The target was a PPOX class F420-dependent oxidoreductase from Pseudomonadota.

Target sequence: MPEQVTWPFDPATARYVSLATYRRNGQEVRTPVWLAKFDGNYYLFSEGKAGKVKRIRANGRARLAACDLKGRIRSGWLEAQGRIVEEAELIEKVYAALRQKYRWQMKIGDFFSKISRRYHKRAIIELQVIGVA

Starting nanobody, numbered sequentially along the chain: QVQLQESGGGLVQPGGSLRLSCAASGRLGSSYARSWFRQAPGKEREFVATASGSTGAAFYADSVQGRFTVSRDNAKNTVYLQMNSLKPEDTAVYYCAIIRIPDFQPFILYWGQGTQVTVSS

Modelled complex:
């Protein structure tokens, strides 16, 4: 990132972030997500069969903006490149970062995912910010 | 758009019981969790209990596990918190909250107005 480019929001501290991902035809799909910073990149989890996971596997293109809990956009956009994390050690560190940021909310989410037997079917998306949109 | 109003708070002696109710002004989705939080003077709001709207499966903060029970009556759009074996440290304003959980990531949709619970020796 050029030193003189100011990011429109801080993804490490924003409580909720709108993740834009793209279908093959270029159509944008926005979903509000939790985001945590680890080792210079940004991470979220989703159900493995979610559309955002499929789209990141297919093309990896992403944009990020701060949003409220209903998804209303509150900032300009960052450009990002995404991938699905497969490395077990990194996955553990990512969950630790998410638990630190989202404390009780993460505990509630973990509880409900475990009682529905979908805890181990979650995917981690890694987002590398590559510029301002 | 949905308004939540708690009731049932009050003054109670240590070891006593109270039952809080939370009435919603409109229908709540069955997939939303029905939850309780509390805030003591000078402290941050903290999680107390949550229950699945559809199944009633419940999760509790360690400090209240075994003493409090969260439940709901979906037909009445009402959330309950039964509080037993109350202690002075339970003194707080108690808030009802409704939580949606997309991808198992809780988002609070609505907060209630709060009801005071005071446990005094």

All structures and binding effects here were computed, and none was measured.

Trial 1 made two swaps in the binder's CDR3, R100W and F104M. Arg100 had grazed target Pro32 and Leu69, while Phe104 lay against target Glu47, Gly109, Phe112, Ser113 and Arg118. Once both were introduced, predicted binding was about the same, and the starting design remained the reference. Met104 traded target Gly109 and Phe112 for Arg122, perhaps an even exchange, and Trp100 stayed peripheral.

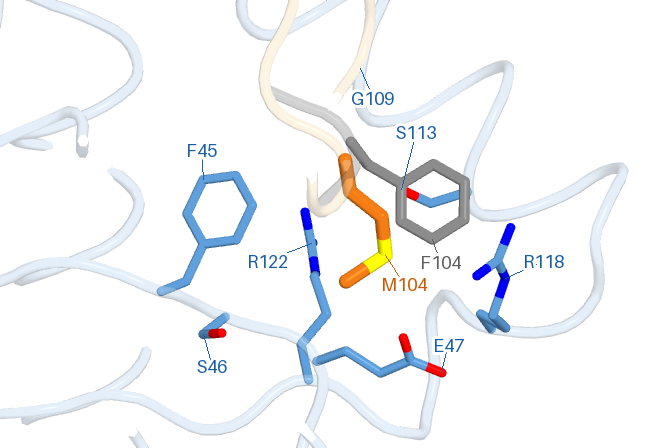
F104M near target Glu47, Ser113 and Arg118, with the old side chain gray, the new one orange and target residues blue. In every panel, a dashed line is a polar contact in that particular model; a bond that most other predictions lack is treated as absent in the text.

Trial 2 paired I99L with F107P in CDR3. Ile99 had brushed target Trp104 and Ile108, and Phe107 had covered target Tyr16, Pro32, Val33, Trp34 and Leu69. This binder was predicted to bind more weakly than the reference. Leu99 packed on target Ile108, but Pro107 kept only Trp34, the pose shifted, and binder Asp103 lost its hydrogen bonds. Proline's small, rigid ring may have reshaped the loop.

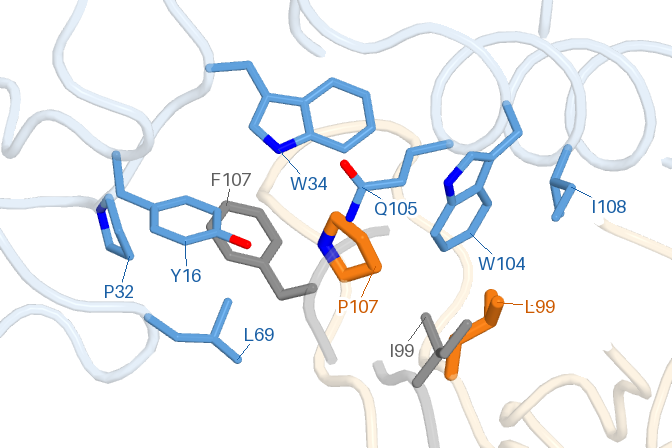
F107P and I99L with target Tyr16, Trp34, Leu69 and Ile108.

Trial 3 combined T50P in CDR2 with I108L in CDR3. Thr50 had rested on target Ile108 and Phe112, and the binder's Ile108 on target Trp104. The affinity prediction was a decline. Pro50 only skimmed target Phe112, and Leu108 left Trp104 for faint contact with Tyr16 and Leu69. Either loss of nonpolar packing could have been responsible.

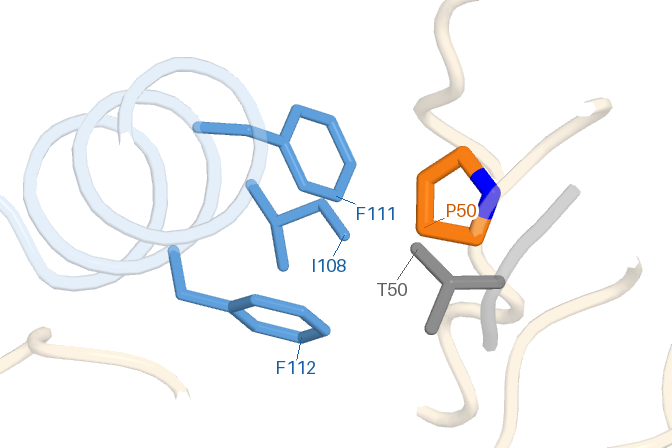
T50P beside target Ile108, Phe111 and Phe112.

Trial 4 tried T50I and I99L, where threonine had touched target Ile108 and Phe112 and isoleucine had grazed target Trp104 and Ile108. With these swaps, the modelled interaction held roughly steady, and neither was kept. Ile50, branched like threonine, preserved both contacts, while Leu99 hardly reached the target. The extra hydrocarbon apparently found little more to cover.

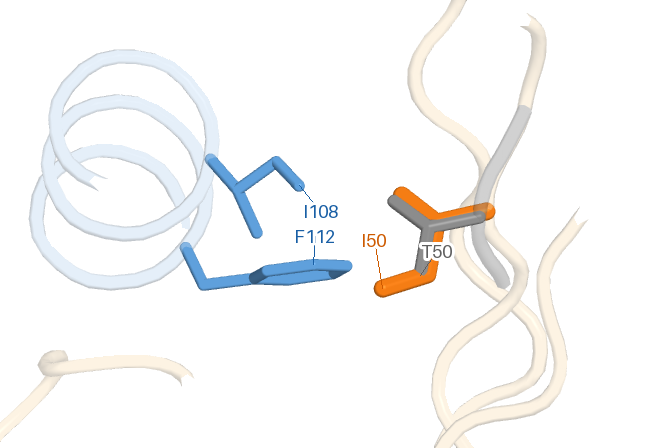
T50I beside target Ile108 and Phe112.

Trial 5 brought F59Y in CDR2 and Q105R in CDR3. Phe59 had met target Lys107, Ile108 and Phe111. The binder's Gln105 had packed on target Trp34 and Phe45 and hydrogen-bonded to their backbones. The variant was predicted to bind more strongly and became the reference. Tyr59 retained target Lys107 and Phe111. Arg105 hydrogen-bonded to the backbone of target Pro32 and lay along Val33, Trp34 and Phe45. Its long stem and polar tip plausibly suited that surface, though the two swaps were not separated.

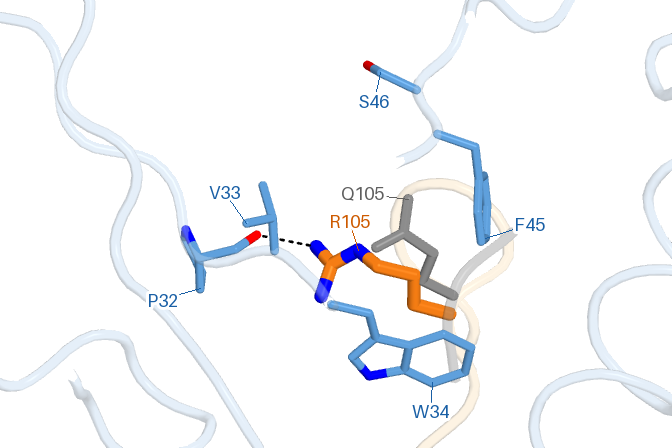
Q105R among target Pro32, Val33, Trp34 and Phe45.

Trial 6 tested S52I in CDR2 with R105S. Ser52 had touched target Phe112, and Arg105 held the contacts just described. Predicted affinity fell far below the reference. Ile52 added target Phe111, but Ser105 lost the Pro32 hydrogen bond and scarcely reached Trp34 and Phe45. Serine was probably too short for this site.

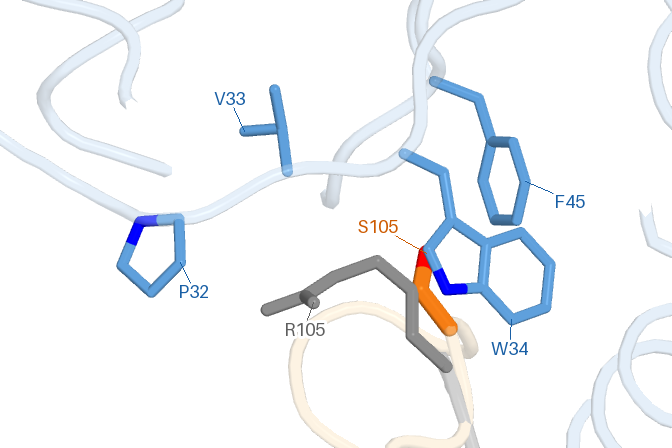
R105S with target Pro32, Val33, Trp34 and Phe45.

Trial 7 placed D103Y and P106Y in CDR3. Asp103 had formed a salt bridge with target Lys52, close to the like-charged Glu47. Pro106 had nestled against target Trp34, Gln105, Ile108 and Gly109, with a backbone hydrogen bond to that glutamine. Once both tyrosines were in, the computed interaction weakened. Tyr103 found no stable partner and Tyr106 made only glancing contact, suggesting that compact proline had fitted the site better.

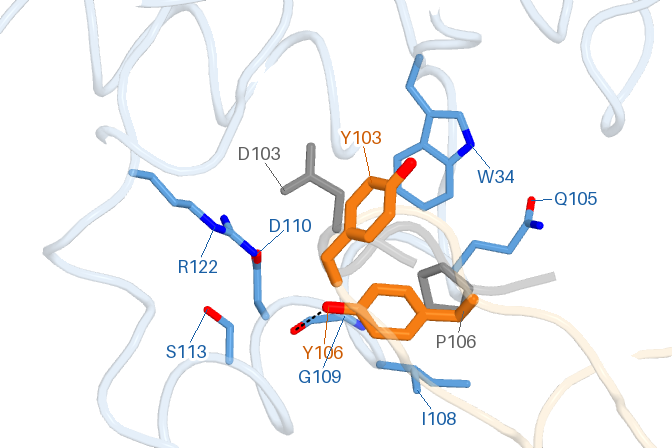
P106Y and D103Y near target Trp34, Gln105, Ile108 and Gly109.

Trial 8 joined A33I in CDR1 to I108W. Ala33 had contacted target Phe112, and binder Ile108 target Trp104. This binder was expected to bind much more weakly. Ile33 kept its partner, but Trp108 abandoned target Trp104, and binder Phe104 lost target Gly109 and Phe112. The added bulk may have displaced CDR3.

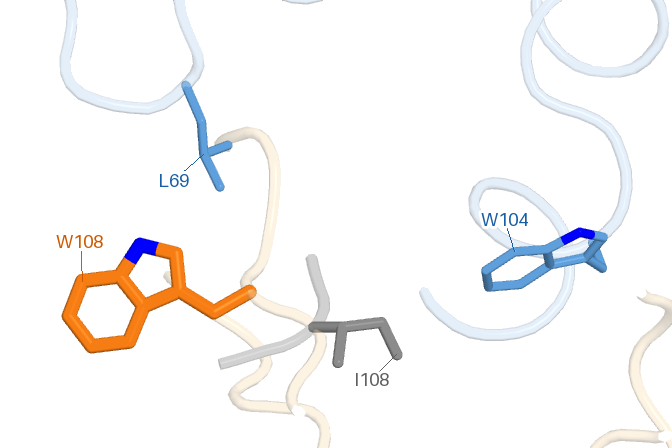
I108W with target Leu69 and Trp104.

Trial 9 made A58N in CDR2 and F104L. Ala58 had skimmed target Phe111, while Phe104 packed on target Gly109, Phe112, Ser113 and Arg118. The prediction was a large decline in affinity. Asn58 remained marginal, Leu104 lost target Gly109 and Phe112, and binder Arg105 came near the positive target Lys52. Methionine had lost the same packing without a predicted penalty in trial 1, so that loss alone did not explain the drop.

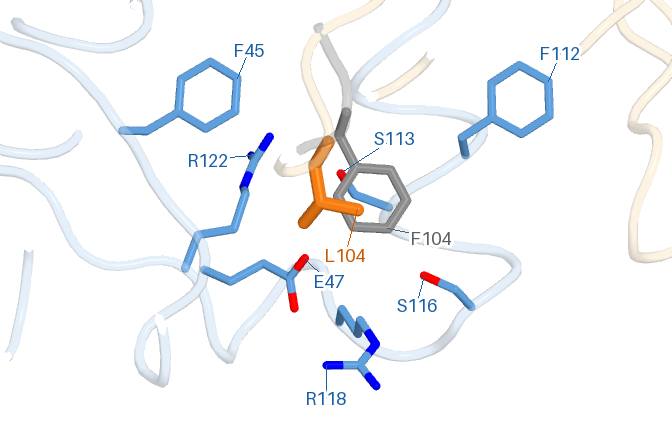
F104L among target Glu47, Phe112, Ser113, Arg118 and Arg122.

Trial 10 coupled S52F with F104S, replacing two residues that had both touched target Phe112. With the pair in place, modelled binding weakened sharply. Phe52 spread over target Ile108, Phe111, Phe112 and Ile115, but binder Ala33 and Thr50 lost Phe112. Ser104 offered just a hydrogen bond to target Ser113, probably a poor substitute for a large side chain's packing.

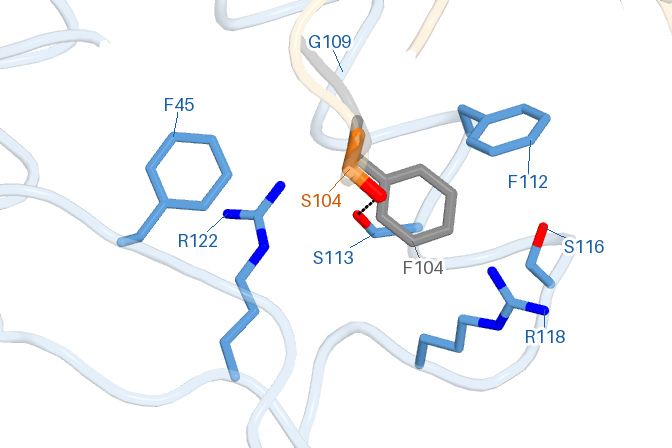
F104S near target Gly109, Phe112, Ser113 and Arg118.

Trial 11 introduced F104Y and F107Y. Phe104 had lain on target Gly109, Phe112, Ser113 and Arg118, and Phe107 by now on Leu69 alone. The variant was predicted to bind more tightly, and both swaps were carried forward. Tyr104 kept every partner and added target Ser116, while Tyr107 stayed on Leu69. A hydroxyl-tipped ring may have suited the polar rim around position 104, though either tyrosine could have contributed.

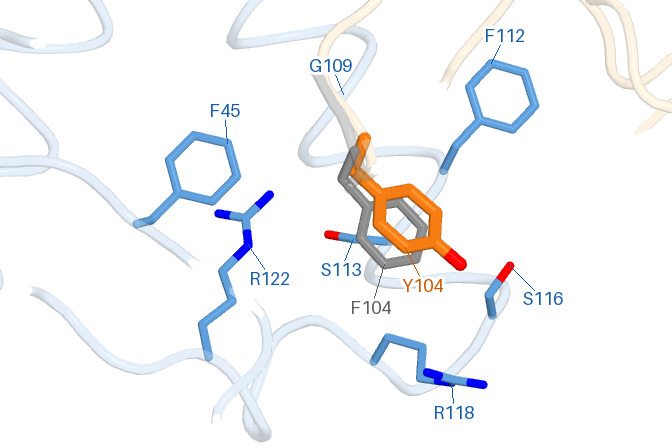
F104Y with target Gly109, Phe112, Ser113, Ser116 and Arg118.

Trial 12 combined I99L and I108V, at two isoleucines then packing on target Trp104. Predicted affinity improved, making this the reference. Leu99 moved onto target Ile108, and Val108 held Trp104. Since I99L had brought no gain with other partners, the smaller valine or the combination may have eased the fit.

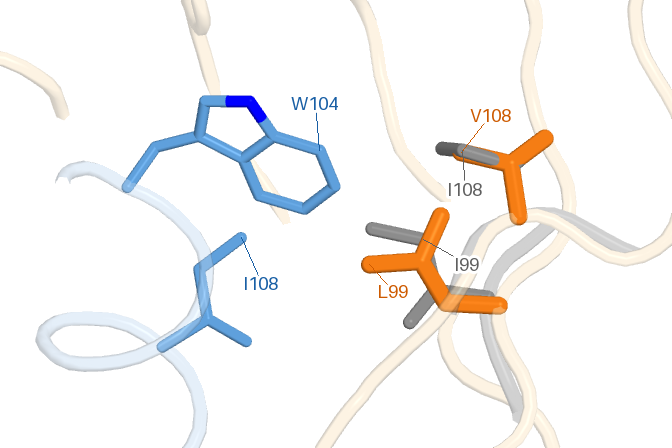
I99L and I108V against target Trp104 and Ile108.

Trial 13 tried D103S and R105Y. Asp103 now only brushed target Phe45, while Arg105 hydrogen-bonded to target Pro32 and packed on Trp34 and Phe45. After these swaps, the predicted interaction weakened. Ser103 gained a hydrogen bond to target Glu47. Tyr105 packed but lost the Pro32 bond, and binder Tyr104 slipped off target Gly109, Phe112 and Ser113. A rigid ring at 105 may have disturbed its neighbour.

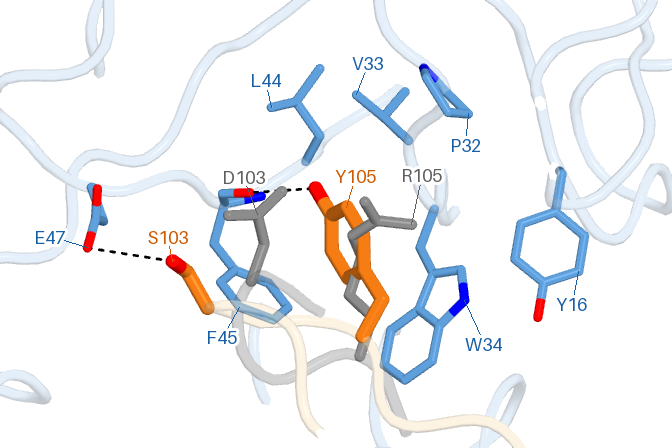
R105Y and D103S near target Pro32, Trp34, Phe45 and Glu47.

Trial 14 paired S52E with V108I, where serine had touched target Phe112 and valine target Trp104. This binder was computed to bind far more weakly. Both contacts persisted, leaving the drop unexplained by contacts alone. Earlier references had tolerated isoleucine at 108, so a charge beside the nonpolar Phe112 was the likelier cost.

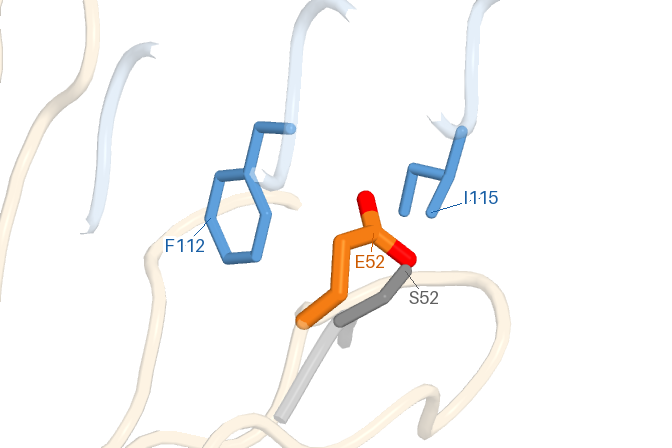
S52E beside target Phe112 and Ile115.

Trial 15 made R105N and Y107S. Arg105 had engaged target Pro32, Trp34 and Phe45, and Tyr107 target Leu69. Predicted affinity declined steeply. Asn105 kept the aromatic partners but lost the Pro32 hydrogen bond, and Ser107 exchanged target Leu69 for Tyr16. Polar contacts gained elsewhere apparently could not offset the shorter side chains.

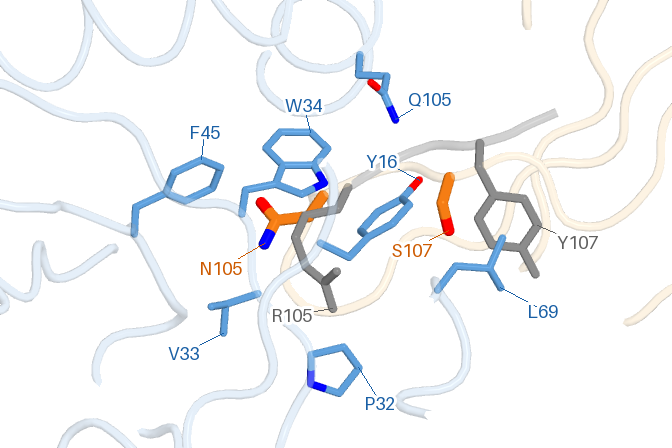
R105N and Y107S with target Tyr16, Pro32, Trp34, Phe45 and Leu69.

Trial 16 combined T50F with I101W in CDR3. Thr50 had rested on target Ile108, and Ile101 on target Phe112. Once both were introduced, modelled binding weakened greatly. Both rings met target Phe112, while binder Ala33 lost it and binder Tyr59 lost target Lys107, which suggested crowding.

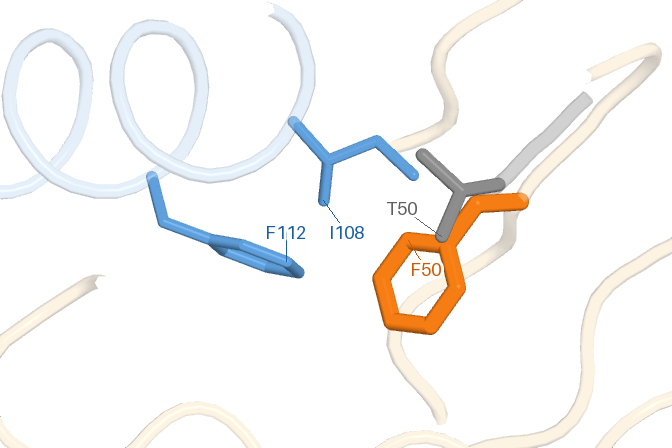
T50F beside target Ile108 and Phe112.

The best design came from trial 12 and carried F59Y, I99L, F104Y, Q105R, F107Y and I108V. It was predicted to bind far better than the start, with a confidently modelled interface.

Final sequence: QVQLQESGGGLVQPGGSLRLSCAASGRLGSSYARSWFRQAPGKEREFVATASGSTGAAYYADSVQGRFTVSRDNAKNTVYLQMNSLKPEDTAVYYCAILRIPDYRPYVLYWGQGTQVTVSS

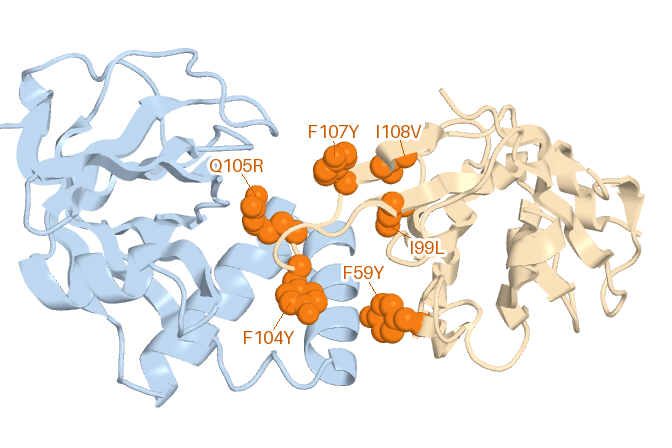
The final complex, with the target pale blue, the binder pale orange and side chains differing from the start as orange spheres.

The predictions favored close nonpolar packing on the target's helical Trp104, Ile108 and Phe112. On the binder, framework Phe37 and Phe47 and a compact valine at 108 covered the tryptophan. Ala33, Thr50, Ser52, Leu99 and Ile101 enclosed the other two, and Tyr59 lay on target Lys107 and Phe111. In CDR3, the favored set was tyrosine at 104 reaching target Ser116, arginine at 105 reaching the target Pro32 backbone, proline at 106 and an aromatic ring at 107 on target Leu69. With the caution that every swap came paired, the predictions argued against added bulk or charge around target Phe112, tryptophan at binder 108, proline at 50 or 107, and short polar side chains at 104, 105 or 107.